# Refining a minibinder against phycoerythrobilin:ferredoxin oxidoreductase

An arginine stands in the loop just beyond the first strand of phycoerythrobilin:ferredoxin oxidoreductase, the cyanobacterial target of this 74-residue minibinder. The starting design pairs with that strand and reaches across to neighboring helices. All structures and binding effects here are computed predictions, not laboratory measurements.

Target sequence: MLNFVINPRTCYDLPFFGADLVTLPNGHLLALDLQPVDRGDRLHTEAVWPELLTIFERWKQALPDGGPIPEEAQPYFSPGFLWTRIPLGAEGDALIDAVIRPAFQEYLQMYLKLEASASPVSAERSEQLLAGQKRYTRYRAEKDPARGMLSRFYGSEWTEAYIHDVLFDLESQSV

Starting binder: MKSRIRRVIFSQEIYDKKTDTHYLLTLKFEIYDPKNEDDYKVIVFFASTNPELTELDEEYIDSKRDEILSLLFN

Folding the sequences together gives this model.
């Protein structure tokens, strides 16, 4: 399992950056996205989605389809959500090196470009963004797909504390 | 530094076949002062399935920290 998440400050109109690679008995599951704070917010999404979709269409072609995602998860992903399930072993290793690493770099470089050019928003807008970040954080804390694996290795009590206090804690979010 | 970012979380689970041990390393970068681009901290979380193993090699942790910083500030 490999997880890499960037949370923006709520005074900037920026998405999350999310990358997660989970190795299961039946393959590597990759999730890569610039995740919307509020999927229904056109001002928020129009700044991101046009360029992101161009990048997504380029990398999607080199990867197997990841399959359906739960309906409850759909509000937290962009239309540029790179979602794939790749085989274990040499074939999967080749896809990681030739496709996954470059795709991760390009998604990250796009995120860092957005971040570098962002301007502070109004206090009212910042409150809306904070509410969206709390919805996302609560969703991830409740539905993180790695919970089963972590619980098996480290125990349920430790895993719940880790998910809620380290990964997706609400109390350290700044405005 | 990236003052518009509040937090970066890196998490990696490793299996050591020789000892049949799973390790979990989490690096949590908290960028505390948006007016001071160098003001951040790195919080290290570690777990393993071997109760006698309580930490990873410091050189390995430092290498991962530097890799993440290079990704963010290159």
């Amino acid at each position: 399992m490999l997880n890499f998440v960037i949370n923006p400050r709520t005074c900037y109109d920026l998405p999350f950056f999310g990358a997660d690679l989970v190795t299961l008995p039946n393959g590597h599951l990759l999730a890569l996205d610039l995740q919307p704070v509020d999927r229904g917010d056109r001002l928020h999404t129009e700044a991101v989605w046009p360029e992101l979709l161009t990048i997504f269409e380029r990398w999607k072609q080199a990867l197997p389809d990841g399959g359906p995602i739960p309906e409850e998860a759909q509000p937290y992903f962009s239309p540029g959500f790179l979602w794939t399930r790749i085989p274990l072993g040499a074939e999967g290793d080749a896809l990681i090196d030739a496709v996954i690493r470059p795709a991760f770099q390009e998604y990250l470089q796009m995120y860092l470009k957005l971040e570098a050019s962002a301007s502070p928003v109004s206090a009212e807008r910042s409150e809306q963004l904070l509410a969206g970040q709390k919805r996302y954080t609560r969703y991830r804390a409740e539905k993180d797909p790695a919970r089963g694996m972590l619980s098996r290795f480290y125990g349920s009590e430790w895993t719940e504390a880790y998910i809620h206090d380290v990964l997706f804690d609400l109390e350290s979010q700044s405005v | 530094m990236k003052s518009r970012i509040r937090r970066v979380i890196f998490s990696q689970e490793i299996y050591d076949k020789k000892t049949d041990t799973h390790y979990l390393l989490t690096l949590k970068f908290e960028i505390y002062d948006p007016k001071n681009e160098d003001d951040y901290k790195v919080i290290v979380f570690f777990a393993s399935t071997n109760p006698e193993l309580t930490e990873l090699d410091e050189e390995y942790i430092d290498s991962k920290r530097d890799e993440i910083l290079s990704l963010l500030f290159n």

Each step makes replacements in the current lead, the best binder so far. Residues given three-letter names belong to the target unless marked as the binder's.

## Step 1: R6F+E13F+H22N+P34A

Honestly, this mutant looks like a large step backward in predicted binding. R6F trades a backbone hydrogen bond with Asn7 for packing against Ile6, Leu112 and Glu115, and the binder's preceding loop loses its backbone bonds to Arg9. E13F adds packing on Met149 and Tyr154, while H22N gives up Phe153 and P34A gives up Arg9. The new greasy contacts probably cannot repay the lost pairing.

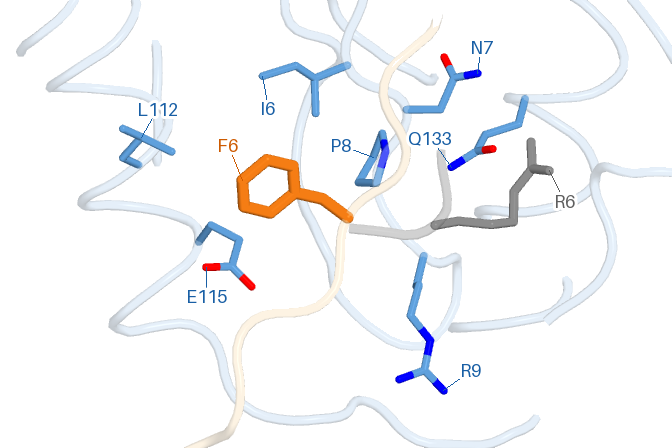
R6F near Ile6, Asn7, Arg9, Leu112 and Glu115, with the old side chain gray, the new one orange and target residues blue. The close-ups each come from a single predicted structure, whose polar contacts are dashed; the description keeps to bonds found in a majority of the models.

## Step 2: R6D+T49F

The predicted change in binding for R6D+T49F is essentially nil. R6D keeps the Asn7 backbone bond and forms a salt bridge with Arg9, where like charges previously met. T49F retains Phe153 but loses Tyr154, so a gain and a loss may cancel.

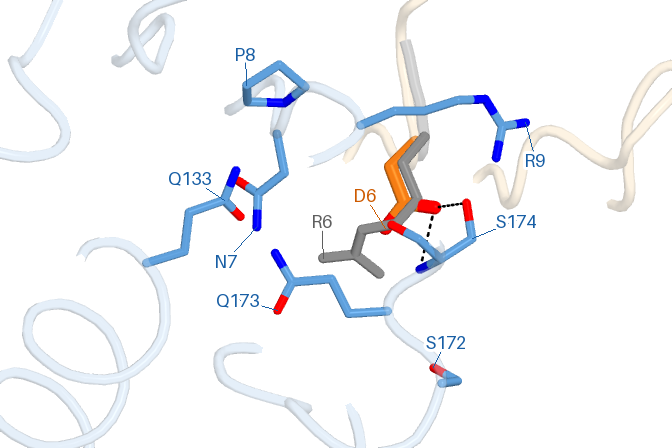
R6D beside Asn7, Arg9 and Ser174.

## Step 3: I9Q+Q12V+S48V+I68Y

Seemingly, this variant's modelled affinity is far lower than the current lead's. I9Q adds a hydrogen bond to the Leu167 backbone and I68Y packs against Phe4, while Q12V and S48V stay peripheral. Those contacts do not explain the drop, but the binder's N-terminal loop loses backbone bonds to Arg9 and Glu115, which may.

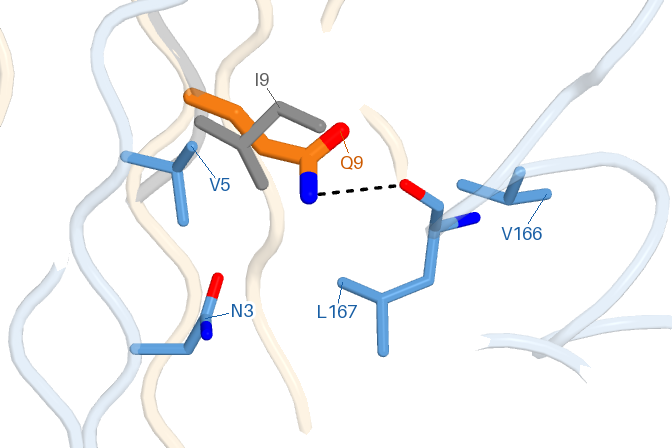
I9Q with Val5, Val166 and Leu167.

## Step 4: R6L+K28W

The expected effect of R6L+K28W is weaker target engagement. The binder shifts, with R6L leaving Asn7 and Arg9 to lie against Phe4 and Ile6. K28W exchanges a Val166 backbone hydrogen bond and an Asp169 salt bridge for packing on Leu150 and Tyr162. Hydrophobic side chains here may pull the strand out of register.

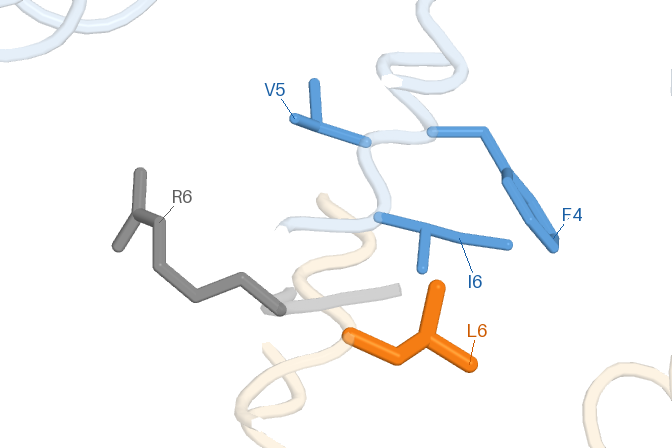
R6L near Phe4, Val5 and Ile6, with the old binder overlaid on the new pose.

## Step 5: I9T+Y32E+S48N+L71I

In a word, the prediction is neutral. I9T keeps its Val5 backbone bond but loses Leu167 packing, and L71I withdraws from Phe104 and Leu108. Y32E and S48N only graze the target. These side-chain contacts appear dispensable, or are offset by small adjustments elsewhere.

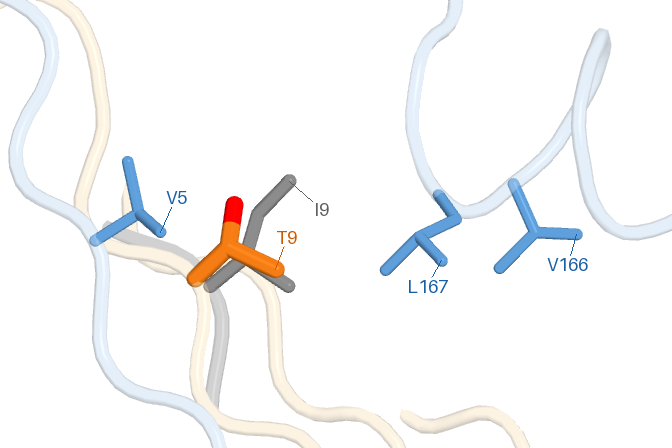
I9T with Val5, Val166 and Leu167.

## Step 6: S11P+F45Y

Honestly, the S11P+F45Y mutant looks like a setback in modelled binding. Proline has no backbone NH to donate, and S11P loses both strand pairing with Asn3 and a hydrogen bond to Tyr162. The nearby backbone bond to Met1 also goes. F45Y still rests on Val166, making proline the likelier cause.

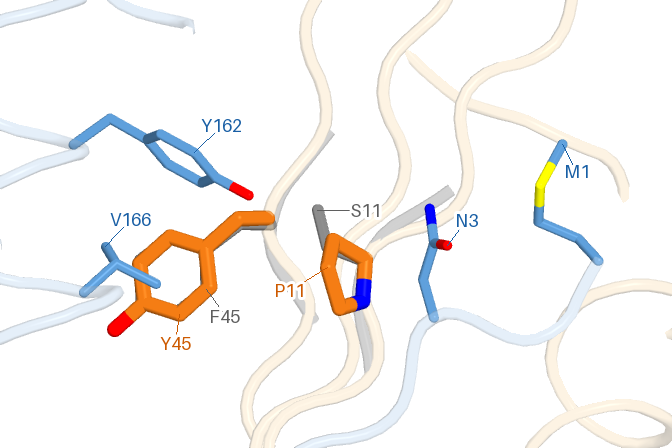
S11P and F45Y with Met1, Asn3, Tyr162 and Val166.

## Step 7: R4K+R6D+Q12E+F45Y

The predicted change in binding is an increase, and this variant becomes the current lead. R4K keeps the Arg9 backbone bond and adds Ala116 to its backbone partners Glu115 and Ala118, an arrangement suited to a positive group at a helix end. R6D again forms a salt bridge with Arg9, Q12E packs against Leu2, and F45Y stays on Val166. No replacement is isolated, so the credit belongs to the set.

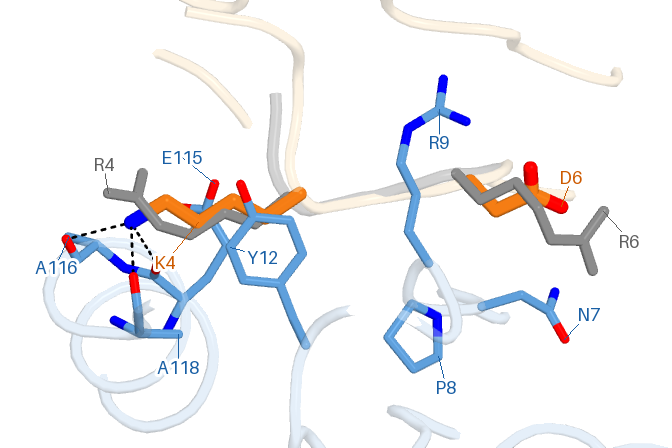
R4K and R6D with Asn7, Arg9, Tyr12, Glu115, Ala116 and Ala118.

## Step 8: V8I+E12R

Seemingly, V8I+E12R has lower computed affinity than the current lead. V8I contacts Phe4 and Ile6 just as valine does, while E12R loses the packing on Leu2. That loss or the charge reversal could matter, though the larger isoleucine cannot be ruled out.

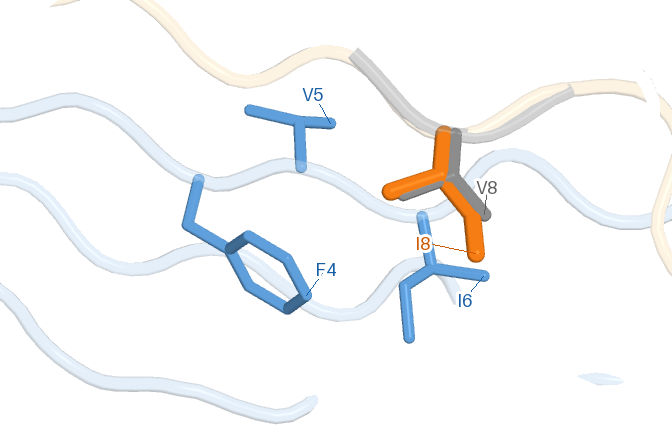
V8I beside Phe4, Val5 and Ile6.

## Step 9: T49S+L72I

The modelled effect of T49S+L72I leaves target engagement comparable to the current lead's. T49S keeps Phe153 and releases Tyr154, which the binder's His22 now touches, perhaps compensating. L72I changes a residue that is marginal to the interface either way.

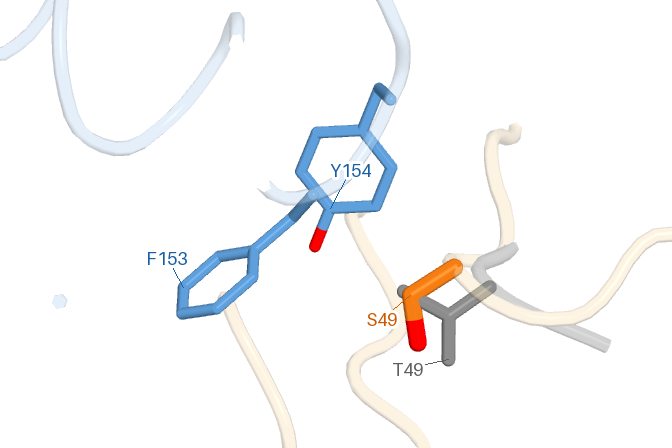
T49S beside Phe153 and Tyr154.

## Step 10: E12F+K28F

Summed up in a word, the forecast is worse. E12F loses the Leu2 packing, and K28F can neither hydrogen-bond to the Val166 backbone nor pair with Asp169. The binder's Arg7 loses its Asp169 salt bridge too. Neither ring finds substantial packing in return, which probably explains the decline.

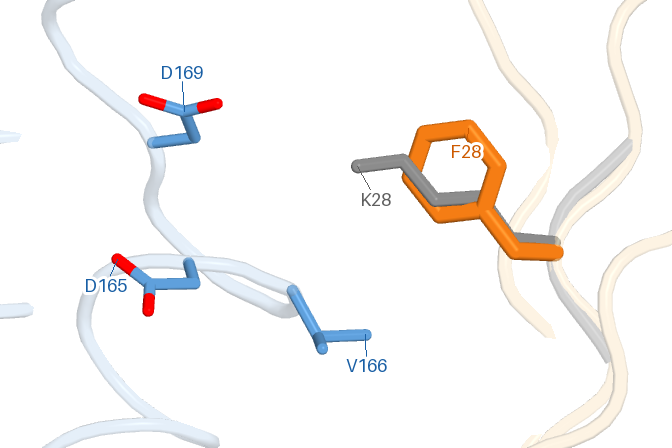
K28F near Asp165, Val166 and Asp169.

## Step 11: K2E+V42M

Honestly, K2E+V42M looks like an improvement in predicted binding, and it becomes the current lead. K2E turns a lysine that merely brushes Tyr12 into a glutamate forming a salt bridge with Arg9. Position 42 has no stable target contact before or after. Charge complementarity is the natural inference, although K2E is not tested alone.

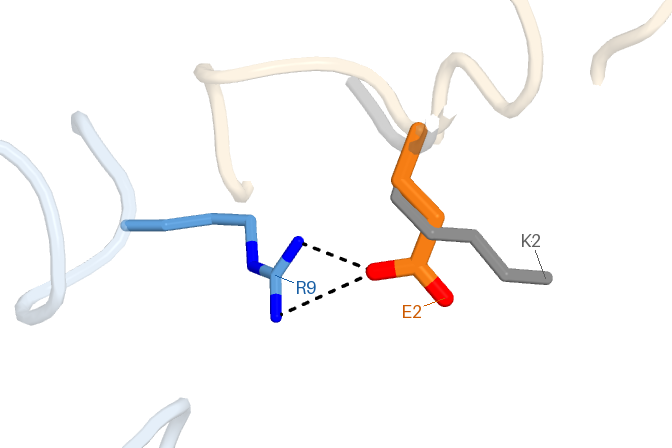
K2E beside Arg9.

## Step 12: E13I+Y23Q

The computed change in binding for E13I+Y23Q is negligible. E13I keeps the Met1 backbone bond and swaps a Tyr154 hydrogen bond for packing on Met149 and Phe153. Y23Q loses its backbone bond to Tyr154, but the binder's His22 gains one. The exchanges seem to balance.

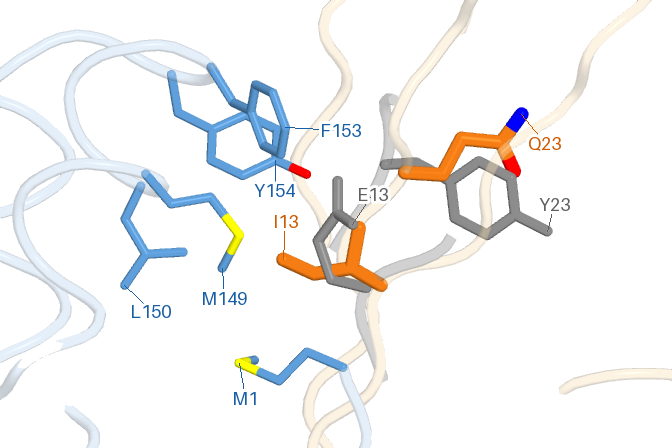
E13I and Y23Q with Met1, Met149, Phe153 and Tyr154.

## Step 13: H22Y+I68V

Seemingly, this variant's predicted affinity matches the current lead's. H22Y preserves packing on Phe153, and as I68V retreats from Phe4, the binder's Leu71 picks up that contact. Backbone bonds from binder positions 23 and 24 to Tyr154 disappear at no evident cost.

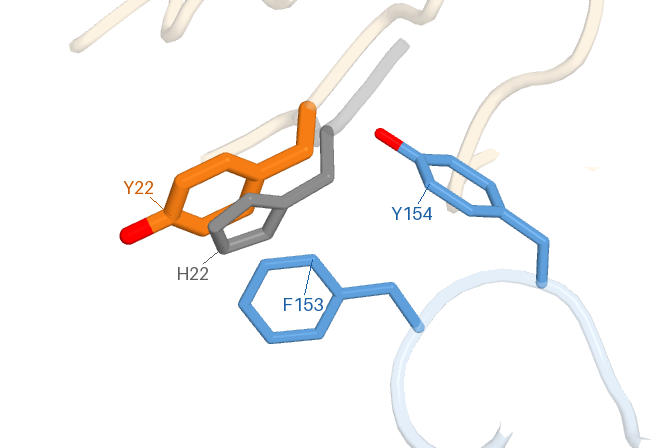
H22Y beside Phe153 and Tyr154.

## Step 14: K4I+E12W+Y23I+K28Y

The expected effect on target engagement is a sharp reduction. K4I cannot donate side-chain hydrogen bonds to the helix end and retains only Tyr12. The strand slips: the binder's Ile5 takes over the Arg9 backbone bond, and its Asp6 leaves Asn7 and approaches the like-charged Glu115. E12W loses Leu2 packing and K28Y loses the Val166 bond, while Y23I keeps its backbone bond to Tyr154. Several losses probably compound.

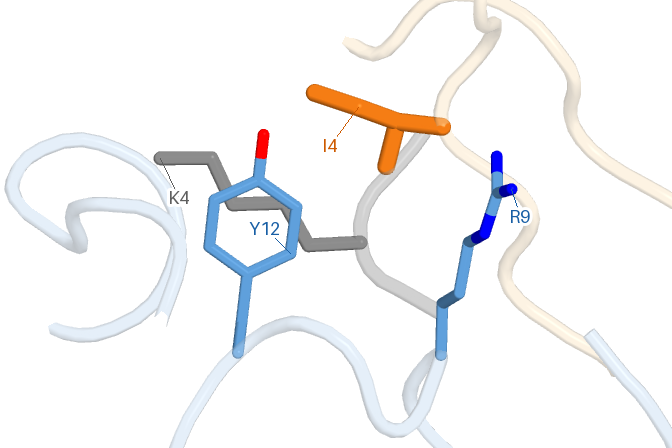
K4I near Arg9 and Tyr12, with the old binder overlaid on the new pose.

## Step 15: I5W+D6T+E13Y+T26Y

In brief, the prediction is much worse. I5W loses Ile6, and D6T gives up backbone pairing with Asn7 and packing on Arg9. E13Y trades its Tyr154 hydrogen bond for Met149 packing, while T26Y leaves Tyr162 for Leu167. The Arg9 salt bridge from the binder's Glu2 and the Tyr162 bond from its Ser11 also vanish, suggesting that the bulkier side chains unsettle both ends of the strand.

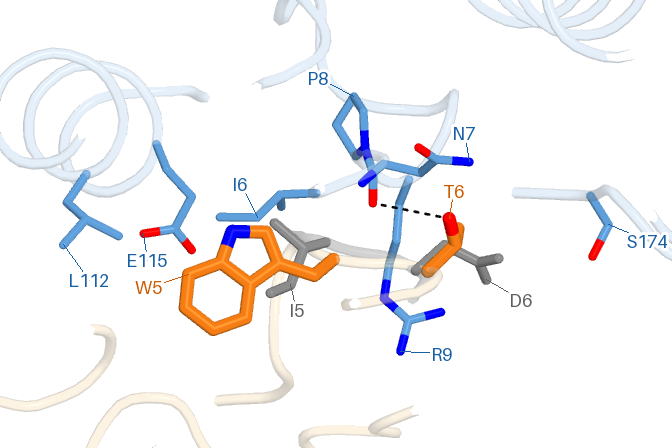
I5W and D6T with Ile6, Asn7, Arg9 and Glu115.

## What this target wants

The best design comes from step 11 and carries K2E+R4K+R6D+Q12E+V42M+F45Y. It is predicted to bind better than the start, with a confidently modelled interface.

Final binder: MESKIDRVIFSEEIYDKKTDTHYLLTLKFEIYDPKNEDDYKMIVYFASTNPELTELDEEYIDSKRDEILSLLFN

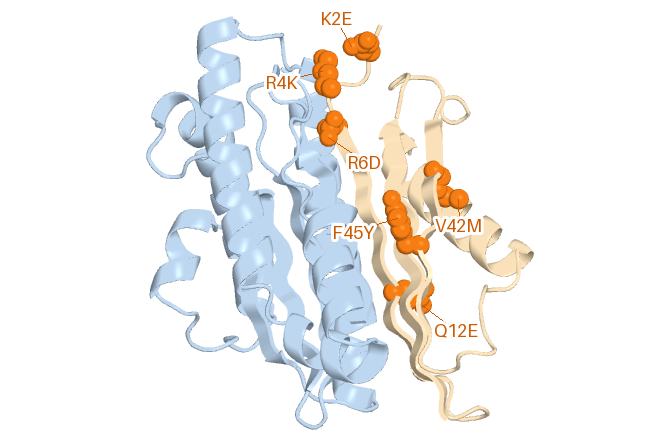
The final complex, with the target pale blue, the binder pale orange and side chains that differ from the start as orange spheres.

The predictions favor an unbroken backbone pairing of binder positions 4, 6, 7, 9, 11 and 13 with the target from Met1 to Arg9. Around Arg9, they favor acidic residues at binder positions 2 and 6, with lysine at 4 reaching the backbone of Glu115, Ala116 and Ala118.

Further along, the favored binder keeps hydrophobic residues at 5, 8 and 10 against Leu2, Phe4 and Ile6, and glutamate at 12 against Leu2. Small hydroxyl side chains at 11 and 26 bond to Tyr162, and lysine at 28 bonds to the Val166 backbone. Positions 22 and 49, beside Phe153, appear more forgiving.

The predictions disfavor proline in the pairing strand, hydrophobic residues at binder positions 4 and 6, and aromatic rings at 12 and 28, although each appears only alongside other replacements. Extra packing is not expected to help when it costs the strand its register.